# Shaping a minibinder to a Magnetospirillum regulator

The target is a putative transcriptional regulator from an unclassified Magnetospirillum, possibly just one domain of it. Its binding site combines an extended stretch near the N-terminus with the helix that follows.

Target sequence: MSQVESEDLVPLSEMGSRLRTHRLARGWTLKQVAEASGLAISTVSKVERGQMSPTYDKLLQLSRGLGIDISELFGPPPEGTVARRSVVTRRDQAHRVSTPNYDYGYLAATLAGKTMVPATAWVKARSLKDFGPLLRHAGEEFLFVLSGVVEVHLDDREPVLLGQGESIYFDAGQGHAFLSVGNGDAEILVVLSGDDRR

Starting binder, 80 residues: MSLKLEPQAYEKDSDGYGSFIKVSGLLDGLPFSFKYYLKGYYKLDSSSLPEETVKEFRANVQAYLDEMLDFVQEQIKKQQ

Backbone model:
């Protein structure tokens, strides 16, 4: 009984490898992906090599450029998915993505065709200087504070302080940043939606 | 990596599990083939490989995948 189950499908779903495989399956160069997604060649290269975790806007640009659903850059599809679509995400099953400003936990990440992209996030930045350029992306965004205090910046508007249980809904095409105020990182729930769901 | 991976050919195709890139060649001088599915799974055809070789391959599979994708990339460049 020394046989190894060599023909079984084994998960191997590192985001960079998945991006690279989608590119190579098309016979594309890094330049072609960069042009199709509107990203710098170096950004695409770093994501492929696992040297950068992309922000949501970059994930959206990559998936649009490749003509795939954003879920194809996350994990394998859930086995046994049926016509009535539901996915339970347990605490340890969120798809974790760490960026300089946020530690995301994307929920229901492998379900394709979602019109809402729900995630939790720990908010790491404490100032706009540390945050850097504001984020922008297509669609609408809802933010709900799970714990701590969040300072929300939208373009040049006066910032808004939100405490636990408070929320904001906004057009994500505005430049935006969320900062933690006080002791420890705030935790938020965000729900994002985009115009490219078709 | 202690295994010597020598990719020799690749192909792009689909089967009942989906679209994939397949790399074939030699692993420590023995025949192998490896499918990486766009959905984030792999299959190793290890029918000619010792059990210890398979265990080491699987323990370091990400590094071997990176090496195989480098091979595929170089083959595509030669075809341009």
């Amino acid at each position: 009984m020394s046989q190894v189950e060599s023909e079984d499908l084994v998960p191997l779903s590192e985001m960079g490898s998945r991006l690279r495989t989608h590119r190579l399956a098309r016979g594309w160069t890094l330049k072609q992906v960069a042009e199709a997604s509107g990203l710098a060649i170096s950004t695409v290269s770093k994501v492929e090599r696992g040297q950068m975790s992309p922000t949501y806007d970059k994930l959206l640009q990559l998936s649009r450029g490749l003509g795939i659903d954003i879920s194809e850059l996350f994990g394998p599809p859930p086995e046994g998915t049926v016509a009535r679509r539901s996915v339970v995400t347990r605490r340890d099953q969120a798809h974790r993505v760490s960026t300089p400003n946020y530690d995301y936990g994307y929920l229901a990440a492998t379900l394709a065709g979602k019109t809402m992209v729900p995630a939790t996030a720990w908010v790491k930045a404490r100032s706009l200087k540390d945050f850097g350029p504001l984020l922008r992306h297509a669609g609408e965004e809802f933010l709900f504070v799970l714990s701590g205090v969040v300072e929300v910046h939208l373009d040049d508007r006066e910032p808004v302080l939100l405490g636990q249980g408070e929320s904001i809904y906004f057009d994500a095409g505005q430049g935006h940043a969320f900062l933690s105020v006080g002791n420890g990182d705030a935790e938020i729930l965000v729900v994002l939606s985009g115009d490219d769901r078709r | 990596m202690s295994l010597k991976l020598e990719p020799q050919a690749y192909e792009k195709d689909s089967d009942g599990y989906g679209s994939f890139i397949k790399v074939s060649g030699l692993l420590d001088g023995l025949p192998f083939s490896f499918k990486y599915y766009l959905k984030g799974y792999y299959k190793l055809d290890s029918s000619s490989l010792p059990e210890e070789t398979v265990k080491e391959f699987r323990a370091n599979v990400q590094a071997y995948l990176d090496e195989m994708l480098d091979f595929v990339q170089e083959q595509i460049k030669k075809q341009q």

Binder strand 4 pairs with the backbone of target V10 and L12, while the binder's helix lies against target R20, R23 and L24. All structures and outcomes here are computed, not measured. Each mutant is compared with its parent, the best design so far.

## Facing the target helix

What happens with K12L/L69D, in binder strand 1 and the helix?

Prediction: a large loss, with no reliable placement on the target. The parent's K12 hydrogen-bonds to the backbone of target A25, which a leucine side chain cannot do. L69 rests against target R20 and L24, where aspartate would bring charge to a greasy contact. Either substitution could be responsible.

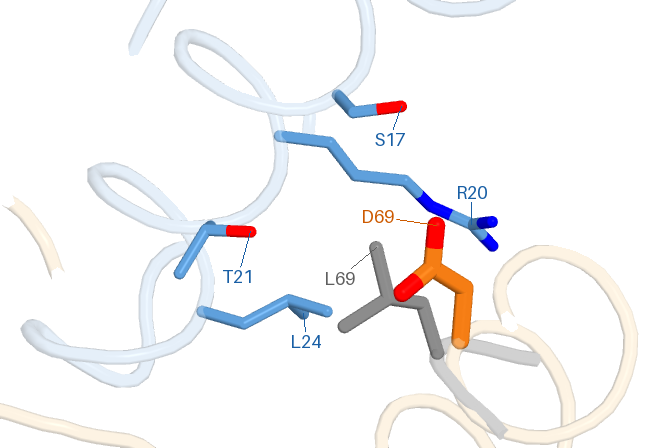
L69D overlaid on the parent's pose near target R20 and L24, with the old side chain gray, the new one orange and target residues blue. These views use one predicted model apiece and draw its polar contacts as dashes; the text counts only contacts that most of the models share.

How does Y36F/S46H, in strand 3 and a loop, compare?

Prediction: it outperforms the parent in silico and replaces it. Without the hydroxyl, binder position 36 loses its hydrogen bond to the target L12 backbone and only grazes L12 and T21. Binder L38 shifts its backbone hydrogen bond from target R18 to H22, while binder I21 and V61 lose contact with target T21 and L12, respectively. Neither residue at 46 engages the target steadily. These contacts do not explain the gain.

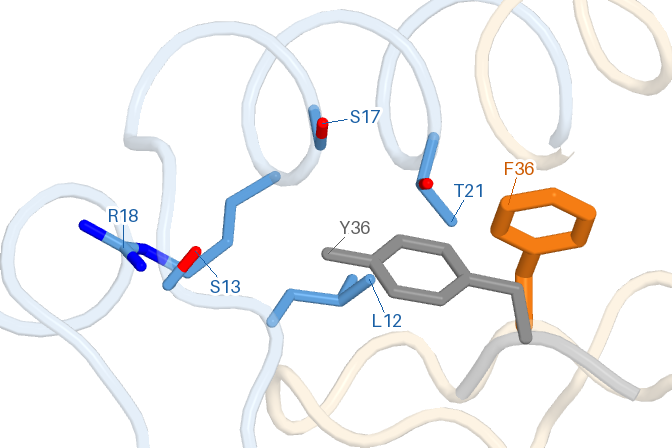
Y36F beside target L12, R18 and T21.

What about K39M/Q73F, in a loop and the helix?

Prediction: the mutant underperforms badly in silico and finds no dependable pose. Binder K39 only brushes target P76, but Q73 hydrogen-bonds to target R20 and R23. Phenylalanine cannot replace those bonds, a plausible cause, though the substitutions are not tested apart.

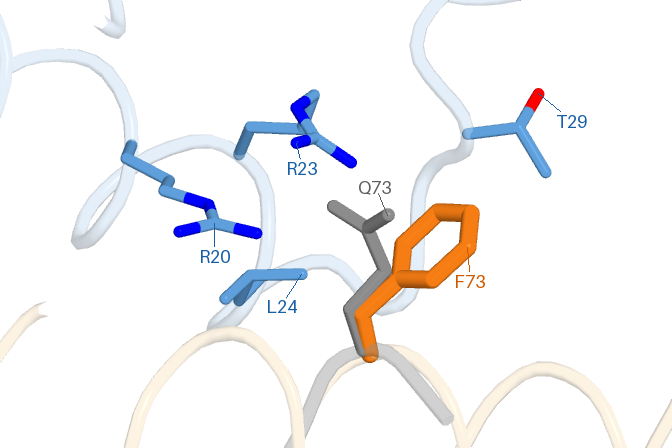
Q73F laid onto the parent's pose near target R20, R23 and L24.

Does the helix substitution Q62N make a difference?

Prediction: a loss. Binder Q62 leans on target E14 and hydrogen-bonds to S17, whereas asparagine merely skims S13 and E14. The amide is the same but the chain is a carbon shorter, so reach probably matters.

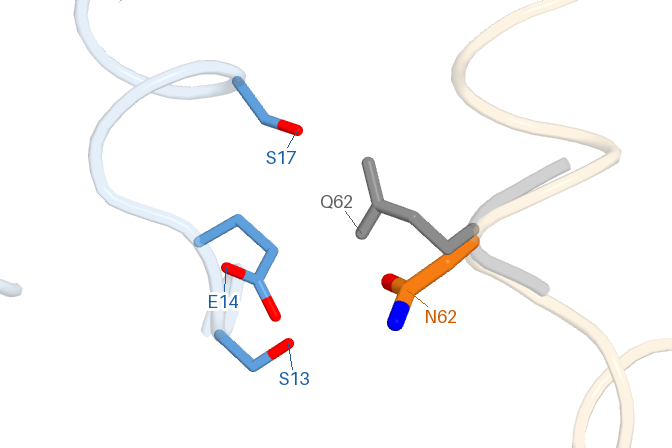
Q62N with target S13, E14 and S17.

And F34L, in strand 3?

Prediction: a gain, and the mutant becomes the parent. Neither side chain holds a contact with the target, but nearby binder F36 now settles against target L12. The smaller leucine may act indirectly, by letting the binder's own packing adjust.

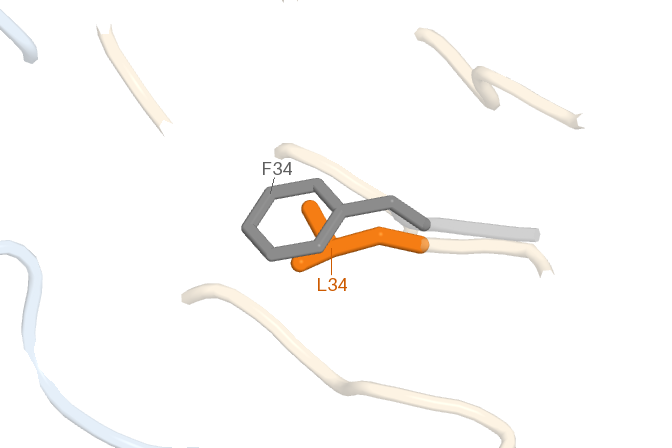
F34L, with no target residue close enough to draw.

What does F36W do on the same strand?

Prediction: a large loss, leaving the binding mode uncertain. Binder F36 sits against target L12. Both tyrosine and phenylalanine are accommodated here, so tryptophan's double ring is probably too bulky.

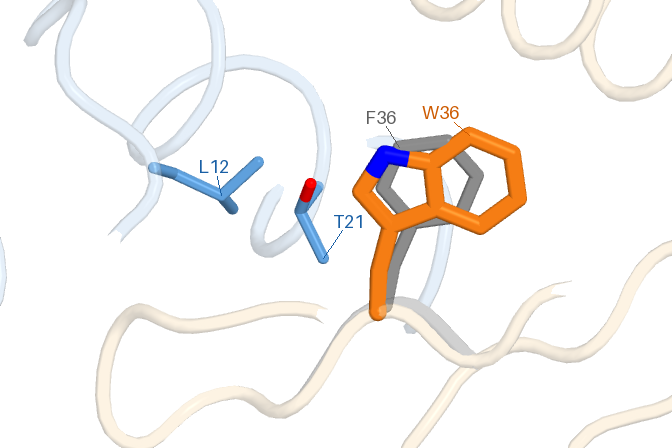
F36W superimposed on the parent's pose by target L12 and T21.

How does K12P/D70Y, in strand 1 and the helix, fare?

Prediction: it falls far behind the parent in silico. Proline gives up binder K12's hydrogen bond and packing with target A25, and may also distort the strand. Tyrosine trades binder D70's salt bridge with target R20 for a glancing touch. Either change could account for the result.

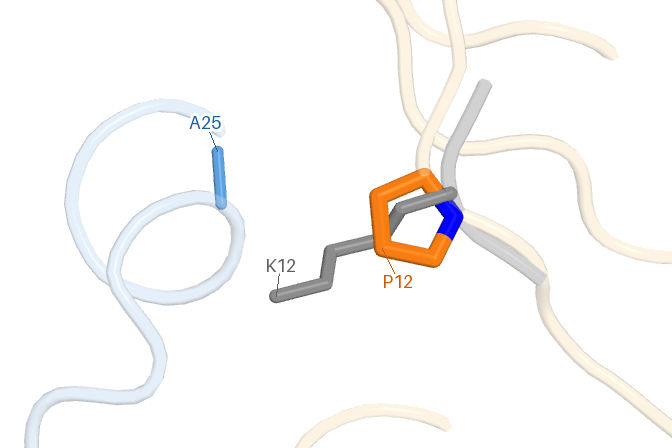
K12P next to target A25.

## Along the paired strand

What follows from Y42V/D70E, in strand 4 and the helix?

Prediction: a large loss. Binder V42 keeps the backbone hydrogen bond to target V10 and still touches L12, but both it and binder Y41 lose their packing against V10. E70 preserves the salt bridge to target R20. The missing ring is the likelier cause, although the longer acid may contribute.

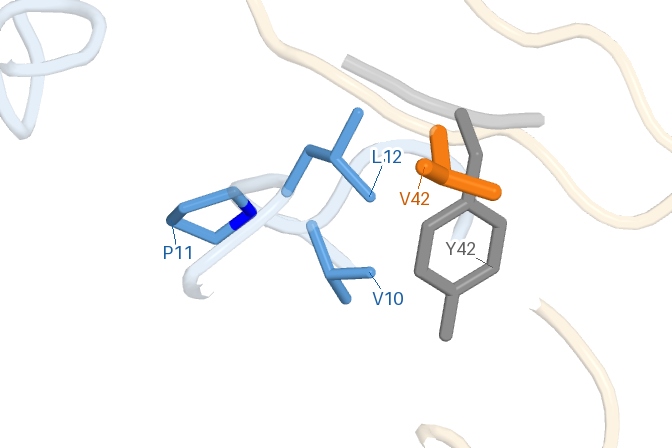
Y42V against target V10, P11 and L12.

What if the combination is Y42V/Q73I?

Prediction: again the mutant underperforms heavily in silico, and no convincing complex forms. Besides removing the ring that covers target V10 and L12, it puts isoleucine, which has no polar tip, where binder Q73 bonds to target R20 and R23.

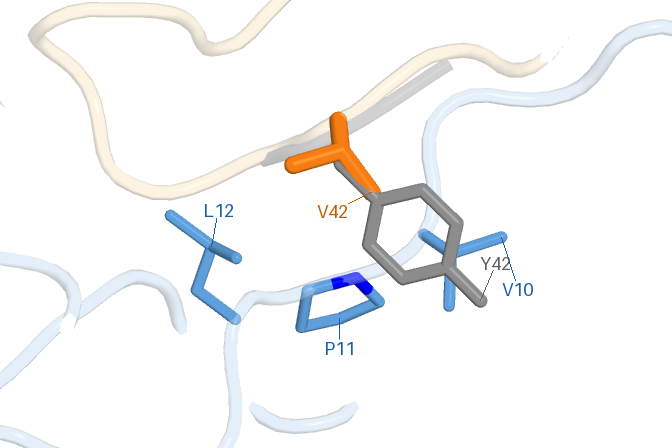
Y42V mapped onto the parent's pose beside target V10, P11 and L12.

How about K12A/Y42E, in strands 1 and 4?

Prediction: a large loss, with no trustworthy docking. Alanine cannot make binder K12's hydrogen bond to target A25, and glutamate would set a charge against the nonpolar target V10 and L12. Their separate effects are unknown.

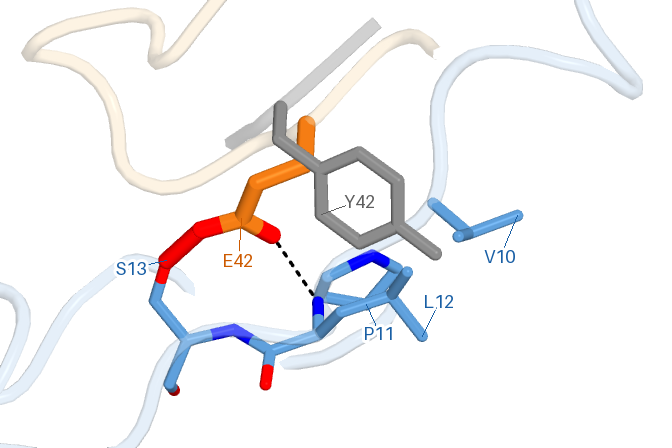
Y42E near target V10, P11, L12 and S13.

## The charged rim and surrounding positions

What does H46K/Q73E bring to a loop and the helix?

Prediction: a gain, so both substitutions are carried forward. Binder K46 forms a salt bridge with target D8, where histidine had no lasting contact. E73 turns glutamine's hydrogen bonds with target R20 and R23 into salt bridges and still touches L24. Binder Y17 also picks up target M1. Both new charges complement the target, so either or both may help.

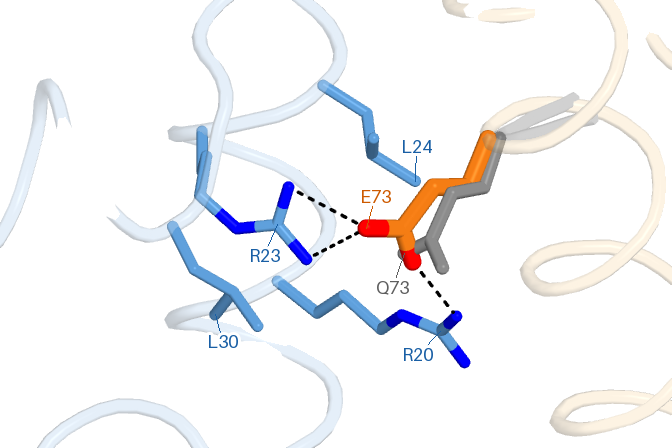
Q73E facing target R20, R23 and L24.

Does N60D, in the helix, matter?

Prediction: essentially no change, and the parent stays. Neither residue engages the target, so the added charge has no evident partner there. Binder Y17 lets go of target M1 at no apparent cost.

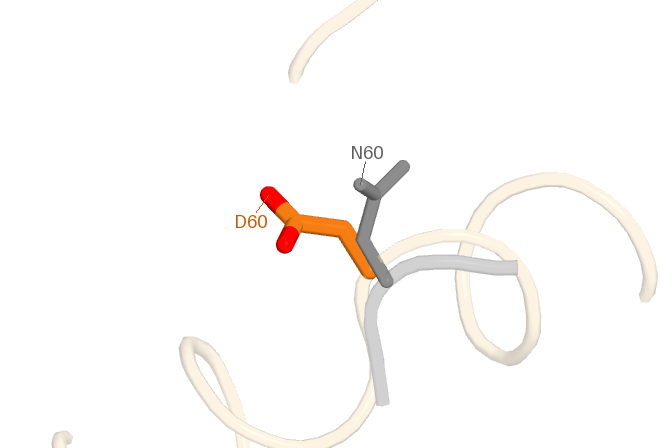
N60D, with no target residue near enough to show.

Where does L38T/Q62M, in a loop and the helix, lead?

Prediction: it underperforms in silico. Binder T38 keeps the backbone hydrogen bond and packing with target H22 but lacks leucine's reach to T21 and A25. M62 touches target E14 without bonding to S17. Binder F36 also loses target L12, and Y17 loses M1. Thinner packing and the missing bond may both count.

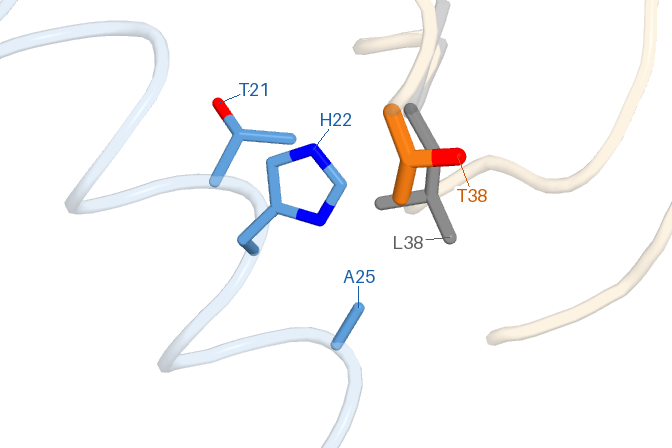
L38T alongside target T21, H22 and A25.

What is the effect of Y42N/L69I, in strand 4 and the helix?

Prediction: a large loss. Binder N42 retains the backbone pairing, touches target V10 and L12, and even adds a hydrogen bond to V10's backbone, yet offers much less nonpolar surface than tyrosine. I69, branched nearer its backbone than leucine, keeps target R20 but loses L24. Poorer hydrophobic cover at either spot could outweigh the new bond.

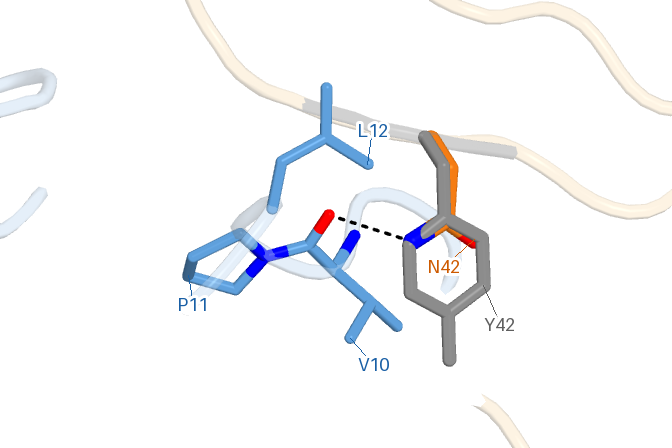
Y42N by target V10, P11 and L12.

Does the loop substitution S48Q shift anything?

Prediction: the mutant runs about level with the parent and is not kept. Neither serine nor the longer glutamine contacts the target steadily, and the contact between binder Y17 and target M1 lapses.

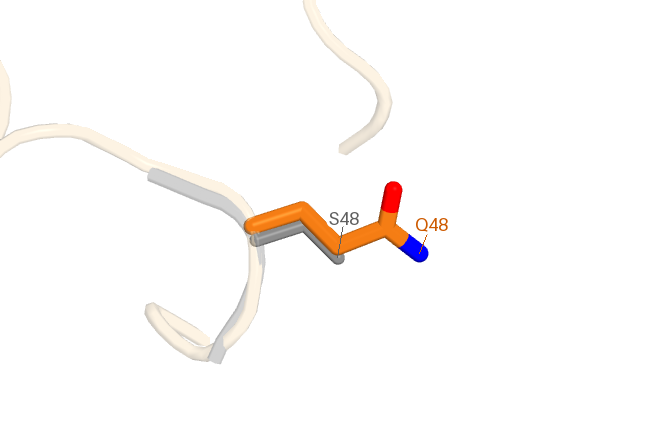
S48Q, with no target residue in drawing range.

And E52S, in the helix?

Prediction: no appreciable change, so the parent stands. This binder position makes no sustained target contact with or without its charge. Binder Y17 again releases target M1, suggesting that contact matters little.

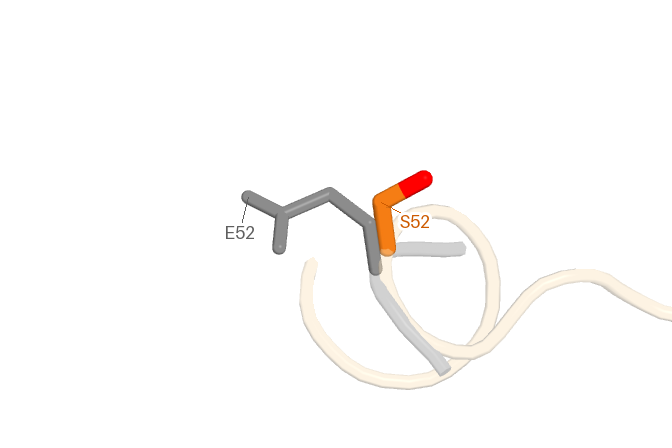
E52S, with no target residue close enough to display.

## The interface as a whole

The best design is the H46K/Q73E mutant, which carries F34L/Y36F/S46K/Q73E relative to the start. It far outperforms the start in silico, and its interface is predicted with confidence.

Final binder: MSLKLEPQAYEKDSDGYGSFIKVSGLLDGLPFSLKFYLKGYYKLDKSSLPEETVKEFRANVQAYLDEMLDFVEEQIKKQQ

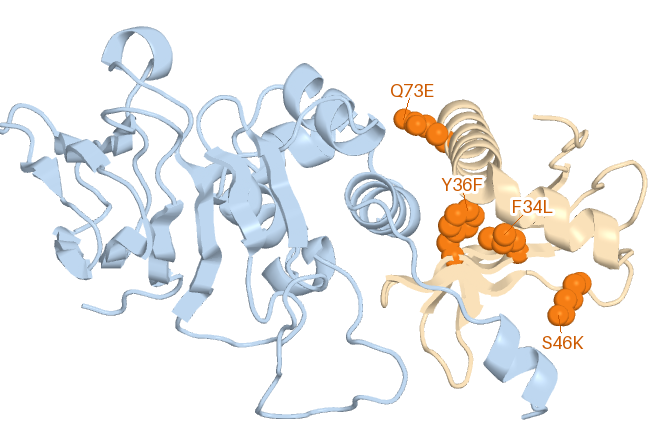
The final complex, with the target pale blue, the binder pale orange and side chains that differ from the start as orange spheres.

The predictions favor a binder that pairs with the target's extended stretch through G40 and Y42 and covers its nonpolar residues. That means tyrosine at binder 42 over target V10 and L12, phenylalanine at 36 against L12, leucine at 38 across T21, H22 and A25, and leucine at 69 against L24. Behind the interface, leucine is preferred to phenylalanine at 34.

Around this core, they favor complementary polar groups: acids at binder 70 and 73 for target R20 and R23, lysine at 46 for D8, glutamine at 62 for S17, and lysine at 12 for the A25 backbone. Binder positions 48, 52 and 60 tolerate the substitutions tried.

The clearest things to avoid are tryptophan at 36 and asparagine at 62, each tested alone. Replacing K12, Y42 or L69, or making 73 nonpolar, always accompanies a large predicted loss, though only in double mutants, so the share of each is uncertain.